The target is a TNase-like domain-containing protein from Alphaproteobacteria.

Target sequence: MFARHIMAICASMMIAPSAWAEEEKLPGPIPARVIRVVDGDTVTVRARIWLGQDVETSVRLSGIDTPEKRGKCEAERQAALQAEAFTAARAAPDSLVFLHDVIADKYGKRVVARILSAQGEDLGRALIAARLARPYDGGHKDGWCGN

Starting minibinder: PREVTLEEAVELVRESSGTYLARIDQNGKTKYYVLKSVDKMIDLLEKNRDGDIEVLDEVKNSNGKITFLNFHVEKQ

Here is the predicted structure of the unmutated complex.
């Protein structure tokens, strides 16, 4: 007569703590078609996230600050139009771009990501090099009005 | 970025289409322009001929035609 032990089966059901604690981030590349440029740091895309599955979302360029179209001075408002035109020249409607390091916006249907053009140009870095954006990590911002 | 003469800048604009940015610095003040007209961009460059002109960047289409030019003009 064989003694059977009900043991150690619960060990195979232990939750992997790292899977539950990890922040959701998609490293990419995620191919996407540009729908429209919203402003210098924001583009609306149709992203192919899975086999035949597309998601429309707004993408904010990570790690940069651009001038605001509703800025307090004429210089900022005009610089904002330049940043928008700069981004539009590189992310024209219906063009192919690639999303990298995608993090969801907690409260919206927007994501934060790097956007690479089909030629491999990082749009955020290009804006900074053109002096149409500044690096930004979430701290206090200097203004765009040049006093 | 590369420095160009007025004549070189005008020729670049004439051989292009699309969007033109200009940033004009004078006496600590900056003026920004977004233009889509070749003639208006040439007029702006000629109006500021006393400045030093740089091409900051450009975009070309698949045929090699320039469709975006970004200028900086520094004046006294």
């Amino acid at each position: 007569m064989f003694a059977r032990h009900i043991m150690a089966i619960c060990a195979s059901m232990m939750i992997a703590p790292s899977a539950w604690a990890e922040e959701e981030k998609l490293p990419g590349p995620i191919p996407a078609r540009v729908i429209r440029v919203v402003d210098g740091d924001t583009v609306t895309v149709r992203a192919r996230i899975w086999l035949g599955q597309d998601v429309e979302t707004s993408v904010r360029l990570s790690g940069i600050d651009t001038p605001e179209k509703r800025g307090k001075c004429e210089a900022e408002r005009q610089a904002a139009l330049q940043a928008e035109a700069f981004t539009a020249a590189r992310a024209a409607p219906d063009s192919l771009v690639f999303l990298h390091d995608v993090i969801a916006d907690k409260y919206g249907k927007r994501v934060v990501a790097r956007i690479l053009s089909a030629q491999g140009e990082d749009l955020g870095r290009a804006l900074i090099a053109a002096r149409l954006a500044r690096p930004y990590d979430g701290g206090h911002k200097d203004g765009w009005c040049g006093n | 970025p590369r420095e160009v003469t007025l004549e070189e800048a005008v020729e670049l604009v004439r051989e292009s289409s699309g969007t033109y940015l200009a940033r004009i610095d004078q006496n600590g003040k900056t003026k920004y322009y977004v233009l889509k007209s070749v003639d208006k961009m040439i007029d702006l460059l000629e109006k500021n001929r006393d400045g030093d002109i740089e091409v900051l960047d450009e975009v070309k289409n698949s045929n090699g035609k320039i469709t975006f030019l970004n200028f900086h003009v520094e004046k006294q």

All structures and effects on binding here are a prediction model's presumably reasonable guesses, not measurements.

## Round 1: L56→H

Is the L56→H variant predicted to bind better than the starting design, worse, or the same? Worse. Neither leucine nor histidine at this spot on the binder's third strand makes steady contact with the target. Nearby, however, binder V59 stops packing against target R90, so the effect may be indirect. L56 stays.

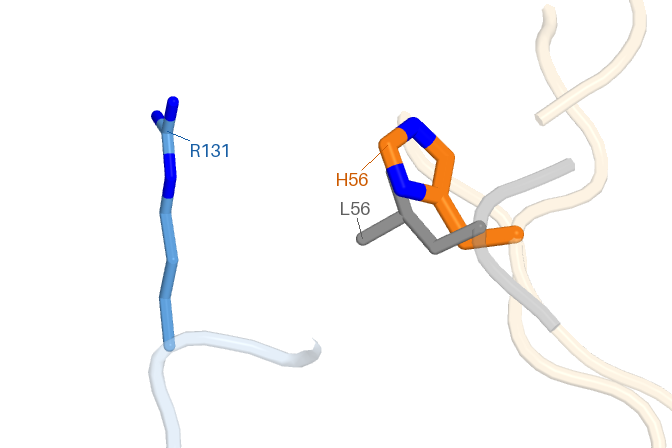
L56→H near target R131, with the old side chain in gray, the new one in orange and target residues in blue. The close-ups each come from a single predicted structure, whose polar contacts are dashed; the text counts only contacts that most of the models share.

## Round 2: F68→N

Suppose F68→N were present. Would the design be expected to bind more poorly? Yes, far more poorly. On the binder's fourth strand, F68 rests against F86 and A89 in a target helix. With asparagine, the model cannot place the binder confidently. A small polar amide is probably a poor substitute for a ring on this hydrophobic patch, and the edit is dropped.

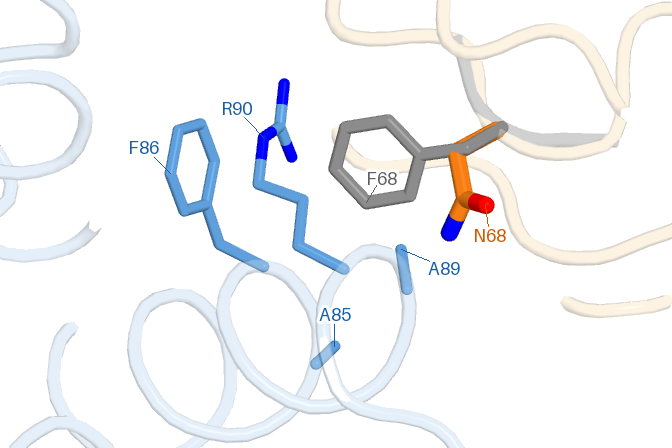
F68→N laid onto the earlier design's pose, with target A85, F86, A89 and R90.

## Round 3: Y32→R + F68→P

Does Y32→R + F68→P compromise predicted binding relative to the starting design? Yes, severely. Binder Y32, on the second strand, lies against target Q78, A79 and Q82, but no reliable pose emerges for the variant. Proline removes the ring at 68 and tends to disrupt strands, making it a suspect, though this round cannot separate the edits. The pair is discarded.

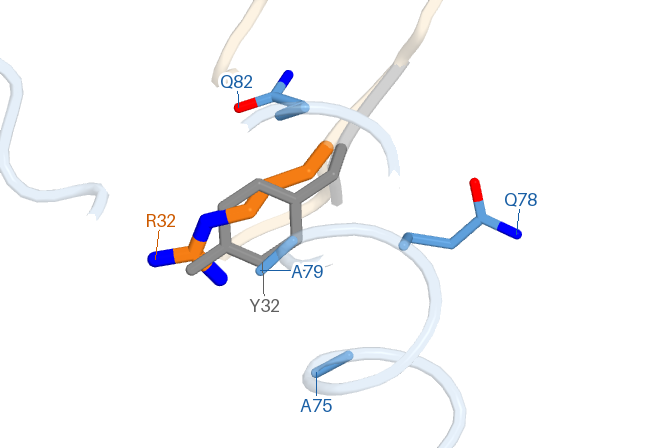
Y32→R laid onto the earlier design's pose, with target A75, Q78, A79 and Q82.

## Round 4: T19→V + D25→E

Does T19→V + D25→E come out better, worse, or the same for predicted binding? Better. Both edits lie on the binder's first strand. Valine only grazes target A85, as threonine did, while the longer E25 just reaches target R131, where D25 had no steady contact. Binder R23 also gains a hydrogen bond to the backbone of target A130.

Valine suits strands, and glutamate may offset the neighbouring positive charges, but neither edit can be credited alone. Both carry forward in the best design so far.

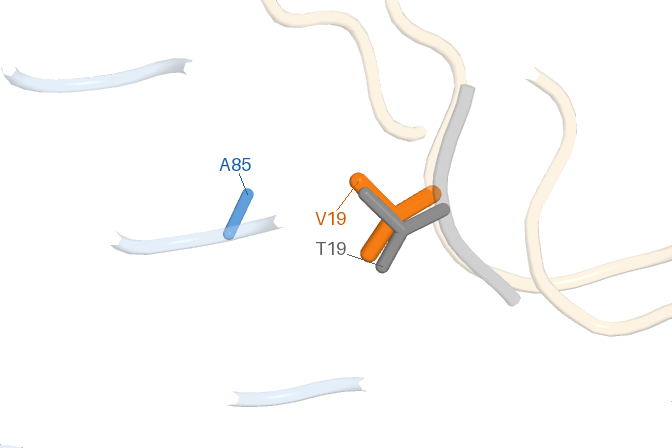
The T19→V edit beside target A85.

## Round 5: E46→R

With E46→R in place, would the model expect a poorer binder? No, one about as good as before. The position is in the binder's second helix, and neither side chain has a steady contact with the target, which probably explains why reversing the charge matters so little. E46 is retained.

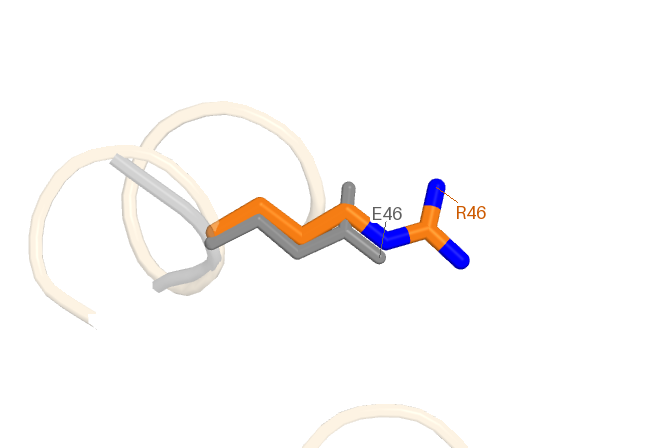
E46→R, with no target residue close enough to be drawn.

## Round 6: F68→Y

Does F68→Y weaken predicted binding relative to the best design so far? Yes, greatly. Tyrosine still packs against target F86 and A89, so the contacts alone do not explain the loss. Its added hydroxyl may crowd the site or be costly to shield from water. The binder keeps F68.

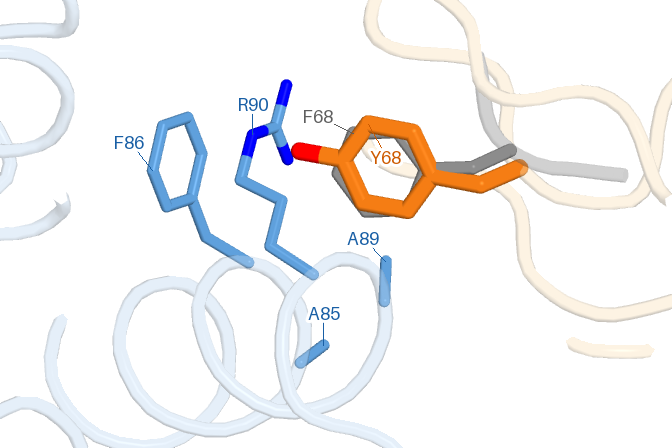
F68→Y with target A85, F86, A89 and R90.

## Round 7: V34→L

Is V34→L predicted to be better, worse, or the same for binding? Much worse. V34, on the binder's second strand, sits against target L81 and Q82, whereas leucine holds only L81. Both side chains are hydrophobic, so shape seems to matter: valine is shorter and branches next to the backbone, which may let it fit both neighbours. V34 stays.

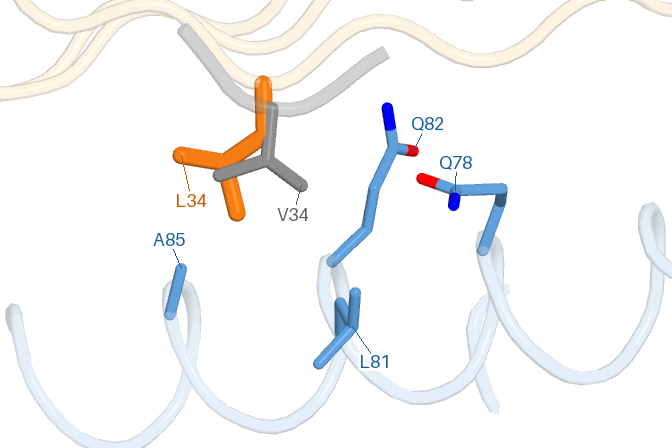
V34→L with target Q78, L81, Q82 and A85.

## Round 8: L21→I

Suppose the binder carried L21→I. Would its predicted binding be poorer? No, it is about the same. Isoleucine packs against target Q82 from the first strand just as leucine does. This contact apparently tolerates a change in branching when size and hydrophobicity are preserved. The edit is not carried forward.

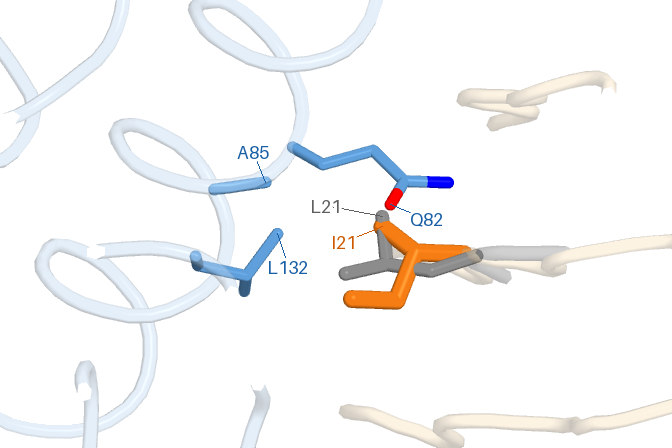
L21→I with target Q82, A85 and L132.

## Round 9: F68→K

Does F68→K compromise binding in the model? Yes, by a wide margin. The binder's ring on target F86 and A89 is gone, and the variant has no dependable placement. Lysine brings a flexible, charged chain to a nonpolar patch, with the positive target R90 nearby, and either mismatch could contribute. F68 remains.

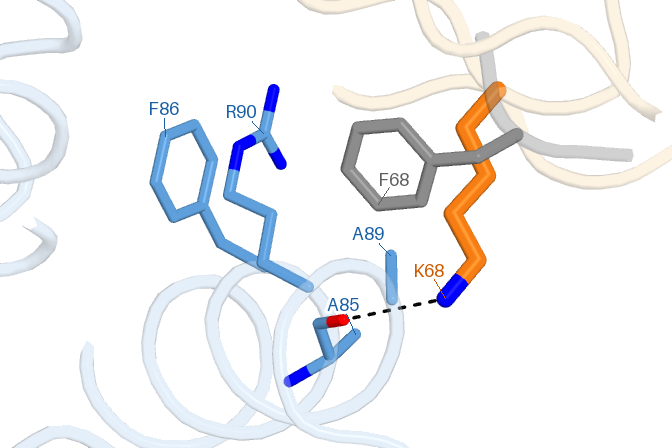
F68→K with target A85, F86, A89 and R90.

## Round 10: V59→E

Is the V59→E variant expected to bind better, worse, or the same? Far worse. In the best design so far, V59 on the third strand only brushes target A89 and R90. Glutamate packs against R90 and forms a salt bridge with it, but also comes close to the negative target E121. That repulsion, or the cost of taking a charge out of water, may outweigh the new bridge. The binder keeps V59.

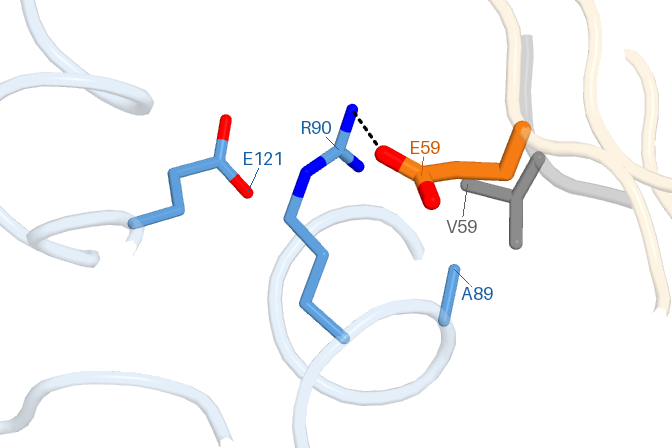
V59→E with target A89, R90 and E121.

## Round 11: D57→S

If D57→S were present, would predicted binding be poorer? Yes, much poorer. D57, on the binder's third strand, forms a salt bridge with target R90. Short, neutral serine cannot do so and makes only glancing contact with target F86 and R90. Binder R23 also loses its hydrogen bond to target A130. The charge pair appears to be an anchor, and D57 stays.

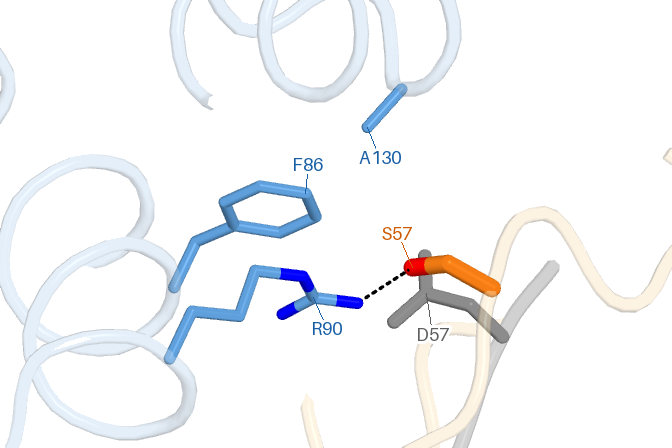
D57→S with target F86, R90 and A130.

## Round 12: R23→E

Does R23→E harm predicted binding? Yes, heavily. R23, on the binder's first strand, packs against target R131 and hydrogen bonds to the backbone of A130 and R131, despite the two arginines' like charges. With glutamate, the model finds no convincing pose. It could in principle attract R131, but it is shorter and cannot donate hydrogen bonds to backbone carbonyls, which may matter more. R23 is kept.

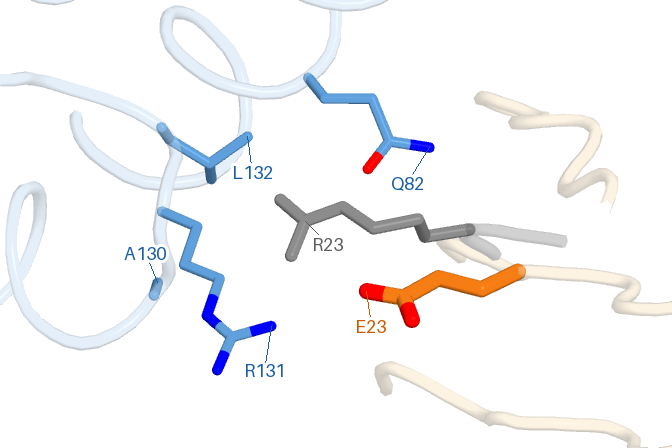
R23→E with target Q82, A130, R131 and L132.

## Round 13: Y33→L

Against the best design so far, is Y33→L predicted to be better, worse, or the same? Better. This second-strand residue hydrogen bonds to target Q82 through its backbone, both before and after the edit. The contacts therefore do not account for the gain, though leucine might fit better within the binder itself. L33 is carried forward.

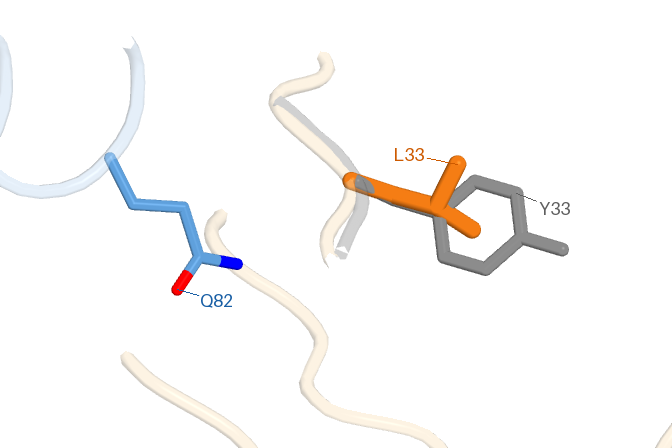
Y33→L beside target Q82.

## Round 14: L33→T + V34→E

Suppose L33→T + V34→E were introduced. Would the design be expected to bind more poorly? Yes, far more poorly. These binder neighbours supply a backbone hydrogen bond to target Q82 and packing against L81 and Q82, and the variant cannot be placed with confidence. A charge facing the hydrophobic L81 is a plausible cause, but threonine may share the blame. Neither edit is kept.

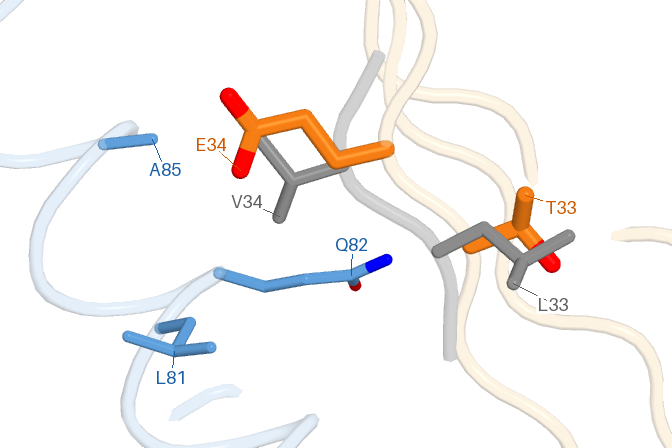
L33→T + V34→E with target L81, Q82 and A85.

## Round 15: Y32→R

Does Y32→R on its own compromise predicted binding? No, it is an improvement. Arginine preserves tyrosine's packing against target Q78, A79 and Q82, and adds a backbone hydrogen bond with Q78 and a hydrogen bond to Q82. Its long stem and polar tip seem well suited to this glutamine-rich surface.

The gain comes even though binder R23 loses its hydrogen bond to target A130 and its packing on R131. It also suggests that proline was the trouble in round 3, although the surrounding design has since changed. R32 joins the best design so far.

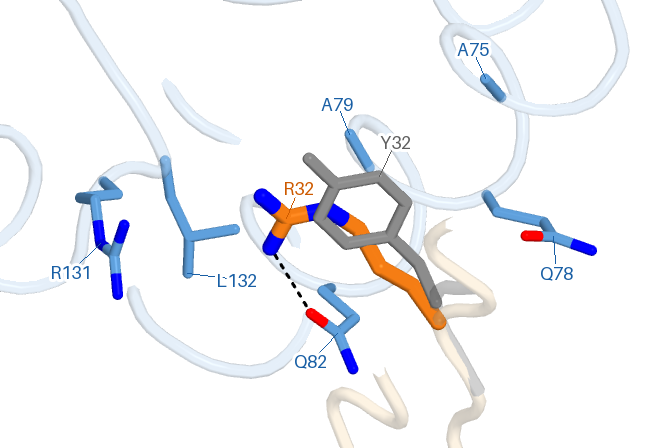
Y32→R with target A75, Q78, A79, Q82, R131 and L132.

## Round 16: R32→I + F68→Y

Is R32→I + F68→Y better, worse, or the same for modelled binding? Much worse. No trustworthy pose remains. Isoleucine lacks the reach and polar tip that binder R32 brings to target Q78, A79 and Q82, but F68→Y was already very costly alone, so isoleucine's own effect is unknown. Both edits are dropped.

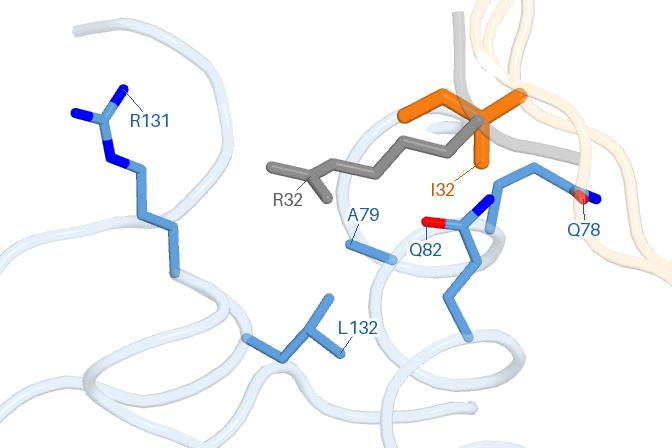
R32→I with target Q78, A79, Q82, R131 and L132.

## Round 17: V34→K + F68→Q

With V34→K + F68→Q, would the model expect a poorer binder? Yes, a far poorer one. Two hydrophobic binder residues, one facing target L81 and Q82 and the other F86 and A89, become charged or polar, and the binder's placement turns uncertain. Either edit could be responsible, and the pair is set aside.

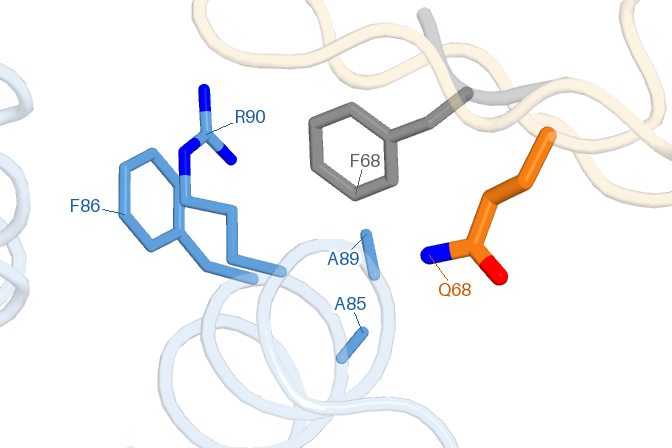
F68→Q with target A85, F86, A89 and R90.

## Round 18: E58→D

Does E58→D compromise predicted binding? No, it roughly matches the best design so far. Both acids at this third-strand position make only light contact with target R90. The charge is preserved, and side-chain length seems unimportant at such a marginal contact. The binder keeps E58.

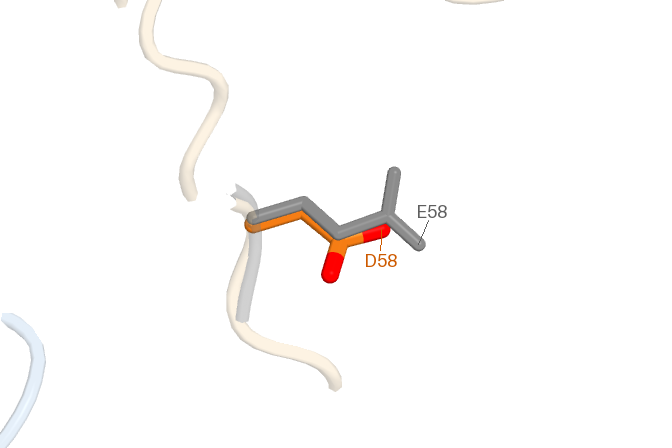
E58→D, with no target residue near enough to be shown.

## Round 19: R32→N

Is the R32→N variant predicted to bind better, worse, or the same? Far worse. Asparagine keeps the backbone hydrogen bond with target Q78 and still packs against Q78 and Q82, but loses the packing on A79 and the hydrogen bond to Q82. Tyrosine and arginine both reach A79, so asparagine is probably too short. R32 stays.

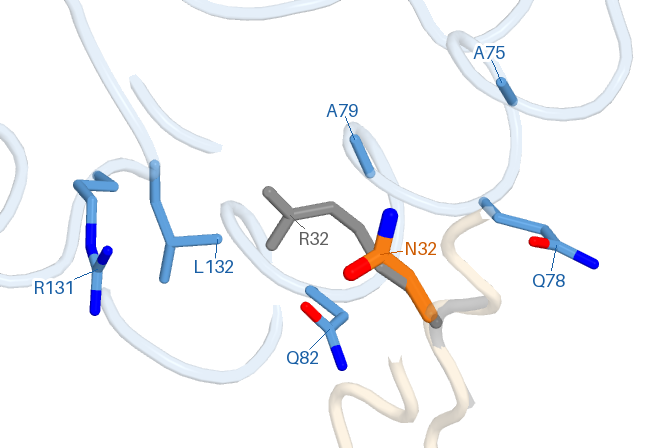
R32→N with target A75, Q78, A79, Q82, R131 and L132.

## What this target wants

The best design overall comes from round 15 and carries T19→V + D25→E + Y32→R + Y33→L. It is predicted to bind far better than the starting design, with a confidently modelled interface.

Final sequence: PREVTLEEAVELVRESSGVYLARIEQNGKTKRLVLKSVDKMIDLLEKNRDGDIEVLDEVKNSNGKITFLNFHVEKQ

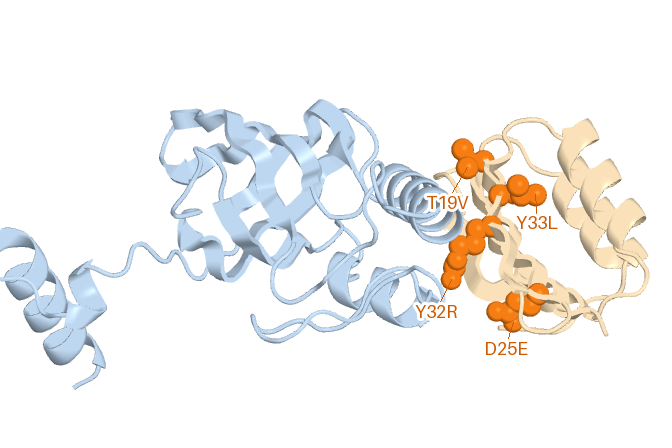
The final complex, with the target in pale blue, the binder in pale orange and the side chains that differ from the start as orange spheres.

The predictions favor binder strands laid against the target helix that runs through Q78 to R90. Target Q82 is the hub, hydrogen bonding to the backbone of binder A22 and L33 and packing against L21, R32 and V34. Binder position 32 does best with a long side chain that both packs and hydrogen bonds, with arginine ahead of tyrosine and far ahead of asparagine. Position 21 accepts leucine or isoleucine, and 33 prefers leucine to tyrosine. V19 and E25 are favored as a pair.

The hydrophobic contacts look exacting. The model favors valine at binder position 34, against target L81, and phenylalanine at 68, against target F86 and A89. Even the close substitutes, leucine at 34 and tyrosine at 68, fare badly, as does every design with a polar or charged residue at either position.

Charge needs careful placement. The predictions favor binder D57 as the partner for target R90, with a neutral valine at 59, where an acid comes close to target E121. They also favor keeping arginine at binder position 23, despite its nearness to target R131. Adding a salt bridge or reversing a like charge is no guarantee of better predicted binding.